# A minibinder on the strands and loops of ribosomal protein bL21

The surface covered by this binder is a patch of β-strands and adjoining loops, where nonpolar side chains lie alongside exposed backbone and several charged residues. It belongs to large ribosomal subunit protein bL21 from Bacteria candidate phyla, and the sequence used may represent one domain of that protein.

Target sequence: MSKYAIIETGGKQYRVEEGQPVITERLPDSQAGSKVAFDRVLVIGAEGKTKIGQPYVKGAKVSGTVAAEFKGEKIKVFKYKRKTRQARRRGHRQIYTKTLIQEIRG

The binder is a helical miniprotein of 67 residues.

Starting sequence: EKKEYTLRQMVDLVRKNRGRVSPALRLNVRALRNLYREFKAKGELDKFLSPDVSEKDLEVFEEYQDQ

Modelled complex:
Amino acid sequence: MSKYAIIETGGKQYRVEEGQPVITERLPDSQAGSKVAFDRVLVIGAEGKTKIGQPYVKGAKVSGTVAAEFKGEKIKVFKYKRKTRQARRRGHRQIYTKTLIQEIRG
Amino acid sequence: EKKEYTLRQMVDLVRKNRGRVSPALRLNVRALRNLYREFKAKGELDKFLSPDVSEKDLEVFEEYQDQ
């Protein structure tokens, strides 16, 4: 059974597993092939044993390699003014990073 | 102060405080609740289960109130 963890990055929490991808909000200064490490690890679990930090597990690190960076669907920012029947649609595309998790250490 | 908890200790702590925990642990309890929900939805709760932690124990994280 592979290790899993809960990491925090960009103010959000993500479940990660060794050998599996995770999709997060954009990781700064990364591109396909970049090696990345996450050191804010809230929970680590393996083989029925779970460590929970306060809030982070000291010495824990999750490492991986960025597989892709991509834009998500456009987010509709809808502010409707009835007087003019003008529907205002502002495209905002969230950038995401897909990272293949290689090792959960901790 | 303790730098890490076991799952058994965290279940006991959340249960003892009736779902309220210190501000320092709120992120961890939310993480555990979300993990429980994901494992349950995928039928993978056995990744949490151990001789000393049952599925009923894990339900304590659903009762957590974020305050």

All structures and effects described here come from computation, and none has been measured by experiment.

In the starting model, the binder's N-terminal loop and first helix meet target T50, I52 and Q54. Its second helix runs from target Q54 and P55, across L42 and I6, to Y4 and R15, and its third helix approaches target R15 and E17. Each candidate makes changes to the running best binder, initially the starting design, and is compared with it.

## 1. A24L

Binder A24, in the second helix, only grazes target P55. For the A24L variant, the predicted strength of binding persists. The longer leucine packs against P55, but this added nonpolar contact seems to be worth little, and the change is not kept.

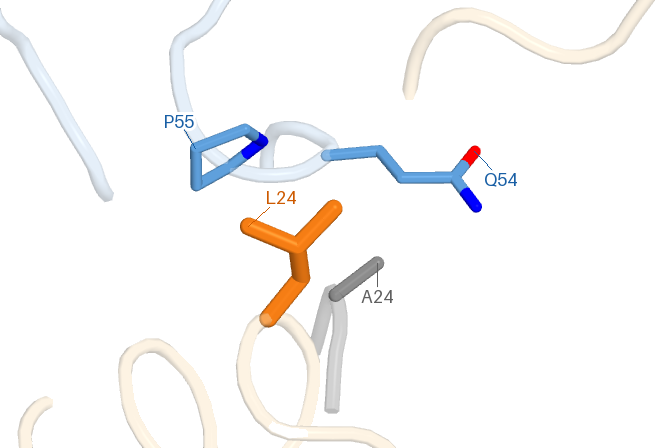
A24L beside target Q54 and P55, with the old side chain in gray, the new one in orange and target residues in blue. Only one of the repeated predictions is pictured each time, with dashes for its possible hydrogen bonds; the discussion ignores those that don't recur across predictions.

## 2. Y5F

Binder Y5, in the N-terminal loop, forms a backbone-to-backbone hydrogen bond with target I52 and rests on target Q54. With Y5F in place, the binder is predicted to bind about the same. Phenylalanine preserves both interactions, which suggests that neither needs the tyrosine hydroxyl. The running best retains Y5.

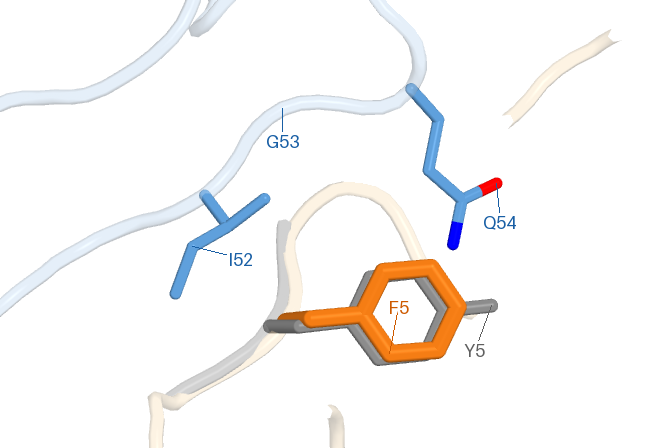
Y5F with target I52, G53 and Q54.

## 3. K47S

Binder K47, in the third helix, forms a salt bridge with target E17. With K47S, the binder is expected to bind about as tightly. Serine gives up the bridge and merely brushes target Y4 and G48. The lysine's ion pair probably contributes little, as is common where water competes for the charges. Serine is not adopted.

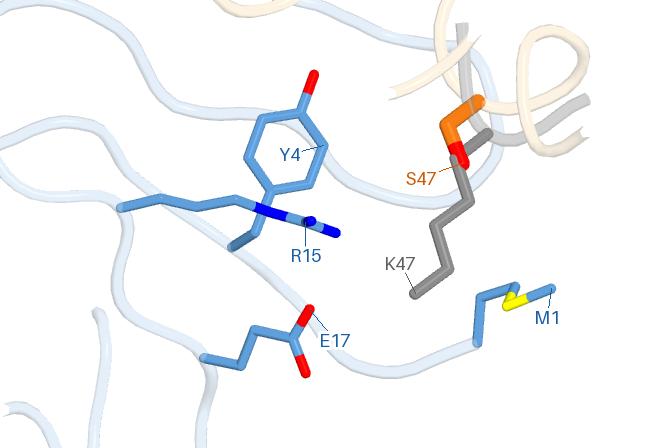
K47S with target M1, Y4, R15 and E17.

## 4. L7M

Binder L7, in the first helix, lies against target T50 and I52. For the L7M variant, computed binding strength holds steady. Methionine covers the same residues, so a flexible nonpolar chain appears to be an adequate substitute. Elsewhere, binder F48 settles on target Y4, and binder K3 comes near the like charge of target K58. The running best is unchanged.

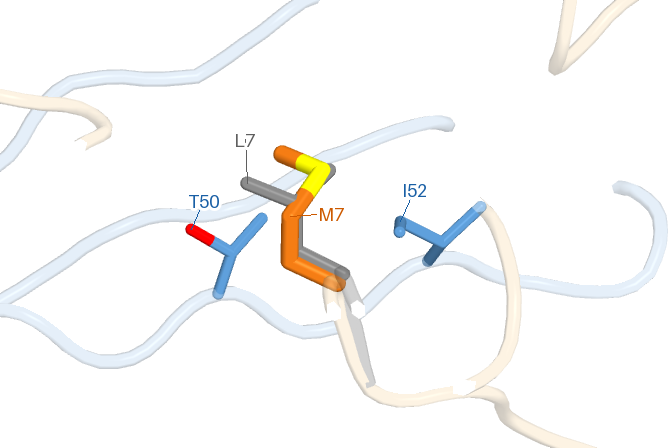
L7M with target T50 and I52.

## 5. A31T

Binder A31, in the second helix, sits against target I6 and L42. With A31T in place, modelled binding is much the same. Threonine touches both residues, while binder L7, L32 and L35 lose their packing on target T50, V43 and R15, respectively. The site seems to accommodate a slightly larger side chain through small adjustments, with no net benefit. Alanine stays.

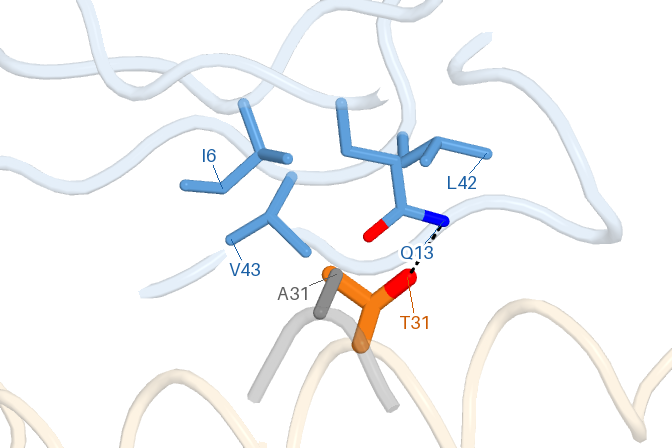
A31T with target I6, Q13, L42 and V43.

## 6. K47R

This candidate again replaces binder K47, the salt-bridge partner of target E17. With K47R, the binder is expected to bind more tightly. Arginine keeps the bridge and adds a hydrogen bond to the backbone of target S2, although it lies near the positive target R15 and binder L35 loses its packing on target I6.

Since serine dispenses with the bridge at no evident cost, the added backbone bond is the likelier source of the gain. Arginine's broad guanidinium group is well suited to engaging several acceptors at once. K47R is carried forward.

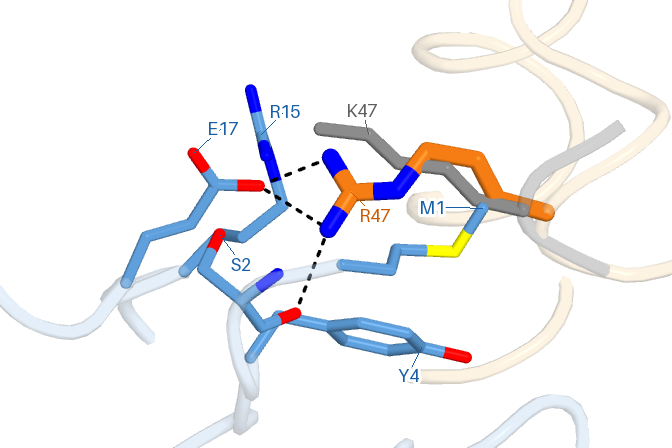
K47R with target M1, S2, Y4, R15 and E17.

## 7. K2P

Binder K2, in the N-terminal loop, makes only glancing contact with target Q54. For the K2P variant, predicted affinity stays about level. Proline's contact with Q54 is equally faint, so the position probably lies too far out for its charge or flexibility to matter much. The change is set aside.

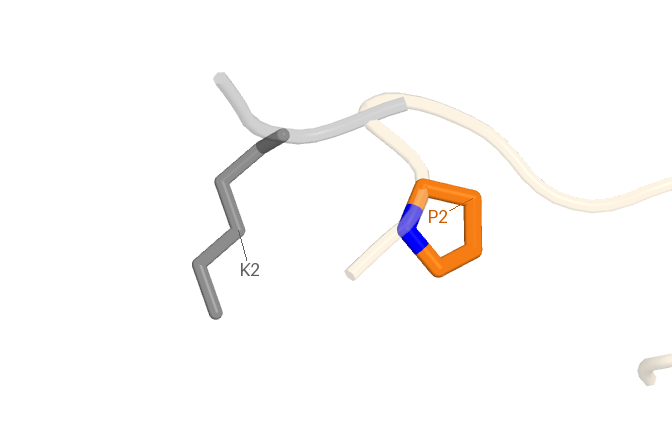
K2P, with the old binder laid onto the new pose and no target residue close enough to be drawn.

## 8. L25F

Binder L25, in the second helix, leans on target Q54. With L25F in place, the binder is predicted to hold the target about equally well. The ring also leans on Q54, and binder L35 regains target I6. Either nonpolar side chain apparently covers the glutamine well enough, and leucine remains.

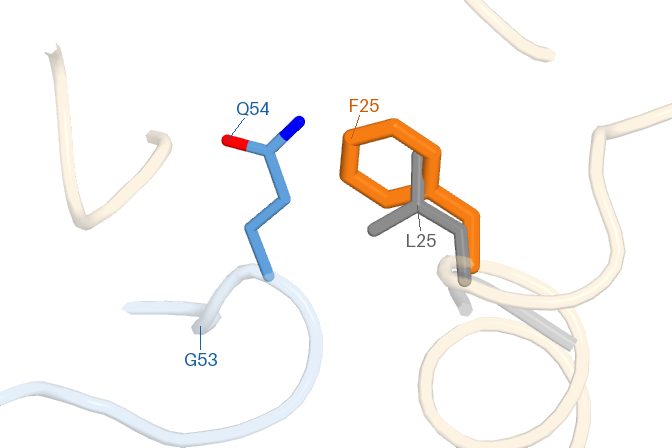
L25F with target G53 and Q54.

## 9. E1F

Binder E1, at the tip of the chain, just reaches target K58. With E1F, the binder is expected to bind about as tightly as before. Phenylalanine finds no lasting partner, perhaps because the terminus is mobile. Binder L35 gains packing on target I6, and binder R47 on target M1, without evident benefit. The change is not kept.

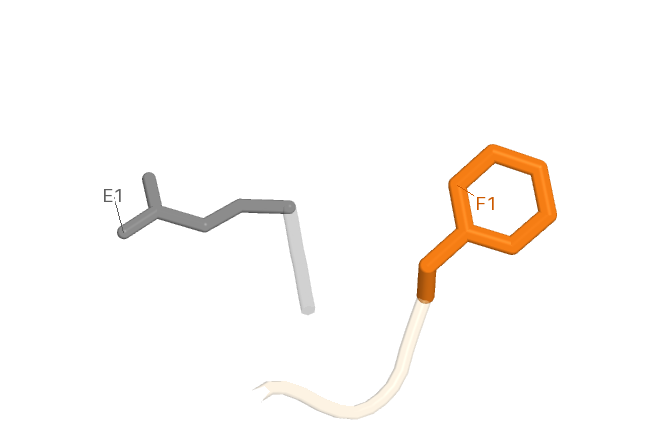
E1F, with the old binder laid onto the new pose and no target residue near enough to appear.

## 10. F39L

Binder F39, in the second helix, packs against target Y4 and R15. For the F39L variant, modelled binding strength is essentially maintained. Leucine has no steady contact with the target, while binder L35 returns to target I6. Either the ring contributes little or the nearby repacking makes up for its loss. The running best keeps F39.

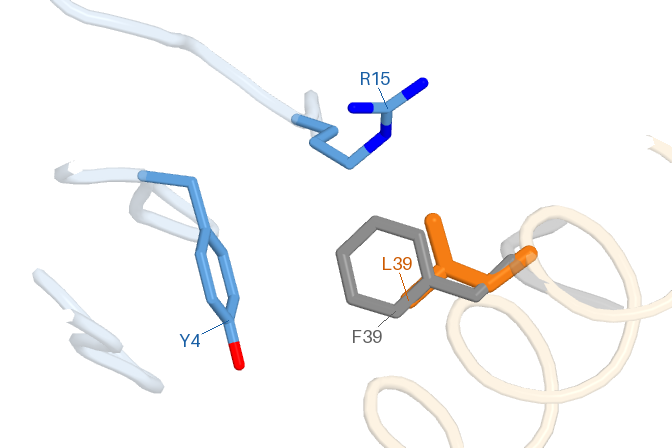
F39L with target Y4 and R15.

## 11. T6H+N34T

Binder T6, in the N-terminal loop, skims target T50 and I52, and binder N34, in the second helix, skims target Q13. With T6H+N34T in place, the binder is predicted to bind far worse.

The candidate cannot be placed reliably on the target, so its new contacts are unknown, and the faint original ones do not explain the loss. T6 might help set the shape of the loop next to the backbone bond made by binder Y5, but neither change is tested alone. Both are discarded.

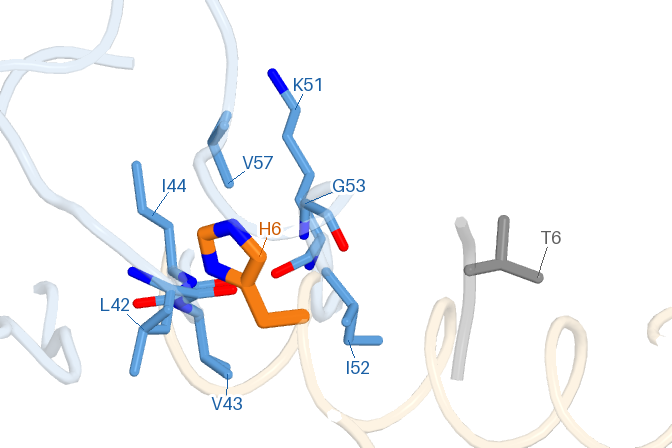
T6H, with the variant laid onto the earlier design's pose, near target residues including L42, V43, K51, I52 and G53.

## 12. A31F+F48Y

In the running best, binder A31 rests on target I6, and binder F48, in the third helix, lightly touches target Y4 and T50. With A31F+F48Y, the binder is expected to bind much less tightly.

Binder F31 reaches target I6, Q13 and L42, binder Y48 remains marginal, and binder L35 regains target I6. However, binder N28 loses its packing on target P55, and binder R47 loses its hydrogen bond to target S2. A bulky ring at position 31 may wedge the helix out of place where threonine fits, although the new hydroxyl at position 48 could also be responsible. Neither change is retained.

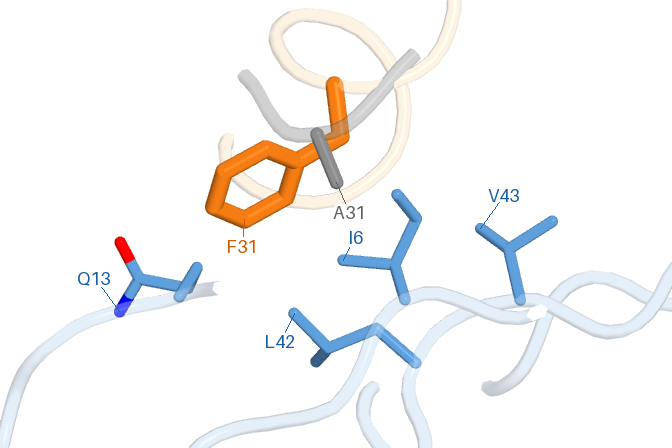
A31F with target I6, Q13, L42 and V43.

## 13. F48L

Binder F48, with its light touch on target Y4 and T50, now changes alone. For the F48L variant, the predicted strength of binding grows. Leucine touches the same residues just as lightly, so its direct contacts do not explain the gain. Binder R47 now packs against target M1, but that also occurs in candidate 9 without benefit. Leucine may let the third helix sit more comfortably within the binder. F48L joins K47R in the running best.

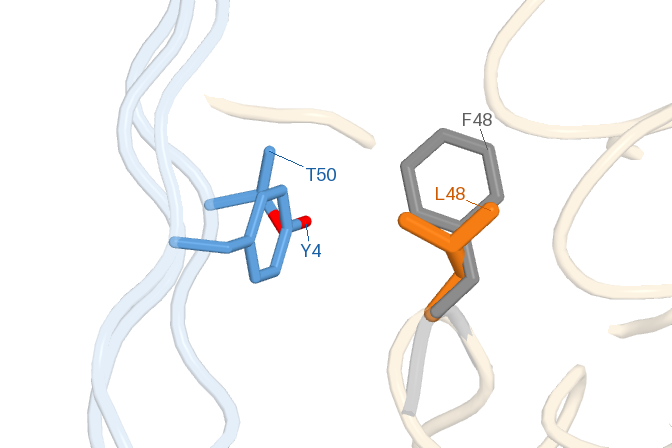
F48L with target Y4 and T50.

## 14. K3E

Binder K3, in the N-terminal loop, grazes target Q54 and Y56. With K3E in place, computed binding is about the same. Glutamate lies against target K58 without forming a salt bridge. The charges are complementary, but their proximity seems insufficient here, and the running best stands.

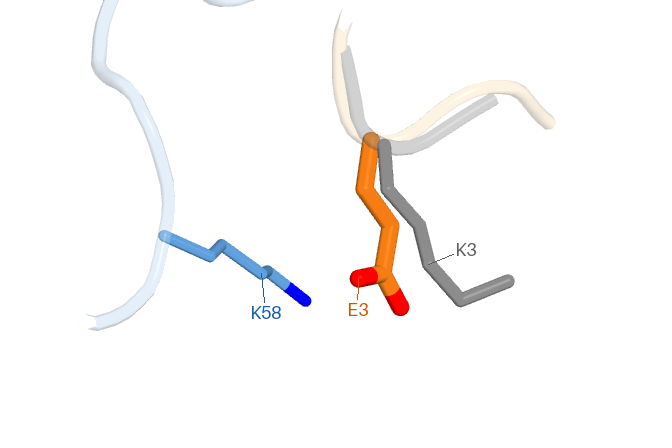
K3E with target K58.

## 15. K3E+Y36F

The same change at binder K3, which grazes target Q54 and Y56, is paired with one at binder Y36, a second-helix residue with no steady target contact. With K3E+Y36F, the binder is expected to bind more tightly.

Binder E3 now forms a salt bridge with target K58, binder F36 still has no lasting partner on the target, and binder L27 loses its backbone hydrogen bond to target Q13. Comparison with candidate 14 implicates Y36F, either alone or in concert with K3E. Removing the hydroxyl may alter the binder's internal packing and help the bridge form, though the contacts do not establish this. Both changes are carried forward.

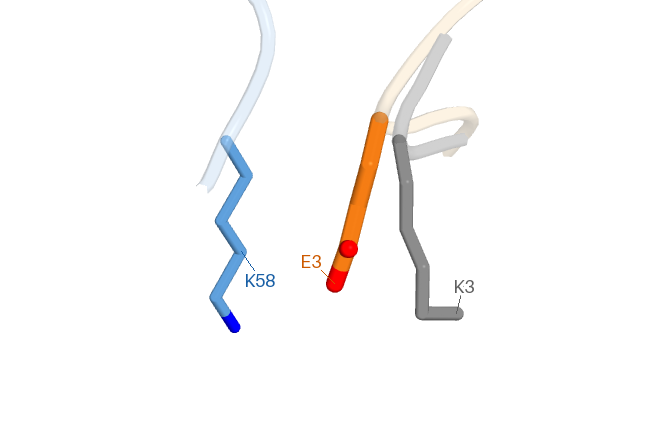
K3E in the K3E+Y36F candidate, with target K58.

## 16. L7F+F39H

Binder L7 lies on target T50 and I52, and binder F39 on target Y4 and R15. For the L7F+F39H variant, predicted binding strength shrinks sharply.

Binder F7 keeps T50 but loses I52. Binder H39 packs against R15 and hydrogen-bonds to it, but leaves Y4. Binder R47 also loses its bond to target S2, while binder E44 is no longer close to the like charge of target E17. Methionine at position 7 preserves the I52 contact and is tolerated, as is the loss of contacts in F39L, so a poorly fitting ring at position 7 is a reasonable suspect. The more polar histidine cannot be excluded, and both changes are dropped.

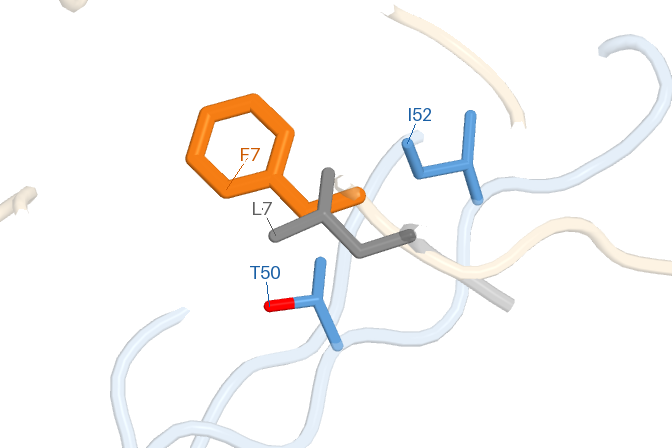
L7F with target T50 and I52.

## 17. N28M

Binder N28, in the second helix, hydrogen-bonds to the backbone of target L42, G53 and P55 and packs against target I52 and P55. With N28M in place, the binder is predicted to bind far more weakly.

Methionine contacts target L42, I52 and P55 but makes none of those hydrogen bonds. Binder L25 and L32 also lose their packing on target Q54 and V43, respectively. Asparagine's compact amide can both donate and accept hydrogen bonds, and replacing it probably leaves target backbone groups covered but unsatisfied. Asparagine stays.

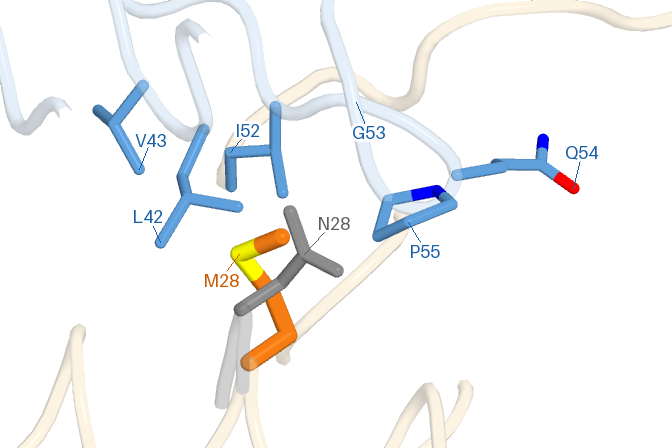
N28M with target L42, V43, I52, G53, Q54 and P55.

## The resulting design

The overall best is candidate 15, which carries K3E+Y36F+K47R+F48L relative to the start. It is predicted to bind far better than the starting design, and its interface is modelled with confidence.

Final sequence: EKEEYTLRQMVDLVRKNRGRVSPALRLNVRALRNLFREFKAKGELDRLLSPDVSEKDLEVFEEYQDQ

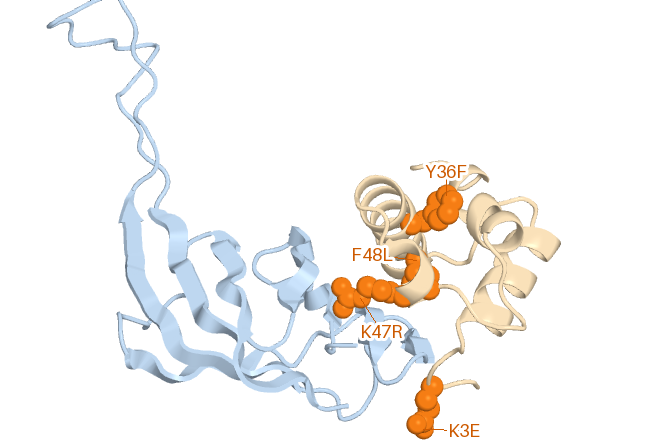
The whole final complex, with the target in pale blue, the binder in pale orange and the side chains that differ from the start as orange spheres.

## What this target asks of a binder

The predictions favor a binder that satisfies the target's exposed backbone. Asparagine at binder position 28 is the clearest requirement, bonding to target L42, G53 and P55. The backbone of binder position 5, whether tyrosine or phenylalanine, pairs with target I52. Arginine at binder position 47 reaches the backbone of target S2 while bridging to target E17.

Around these bonds, the models favor nonpolar side chains that fit the available space. Binder L7, M10 and L32 gather on target I52, a small residue at binder position 31 faces target I6, and binder L35 and F39 cover target Y4 and R15, although the ring of F39 is dispensable. Away from the center, the favored binder residues are leucine at 48 and the combination of phenylalanine at 36 with glutamate at 3, opposite target K58.

The predictions argue against trading the amide of binder N28 for nonpolar bulk. They also disfavor T6H+N34T, A31F+F48Y and L7F+F39H, which makes aromatic rings at binder positions 7 and 31 suspect, though neither is tested alone. Larger nonpolar groups at binder positions 1, 24 and 25 bring no predicted advantage.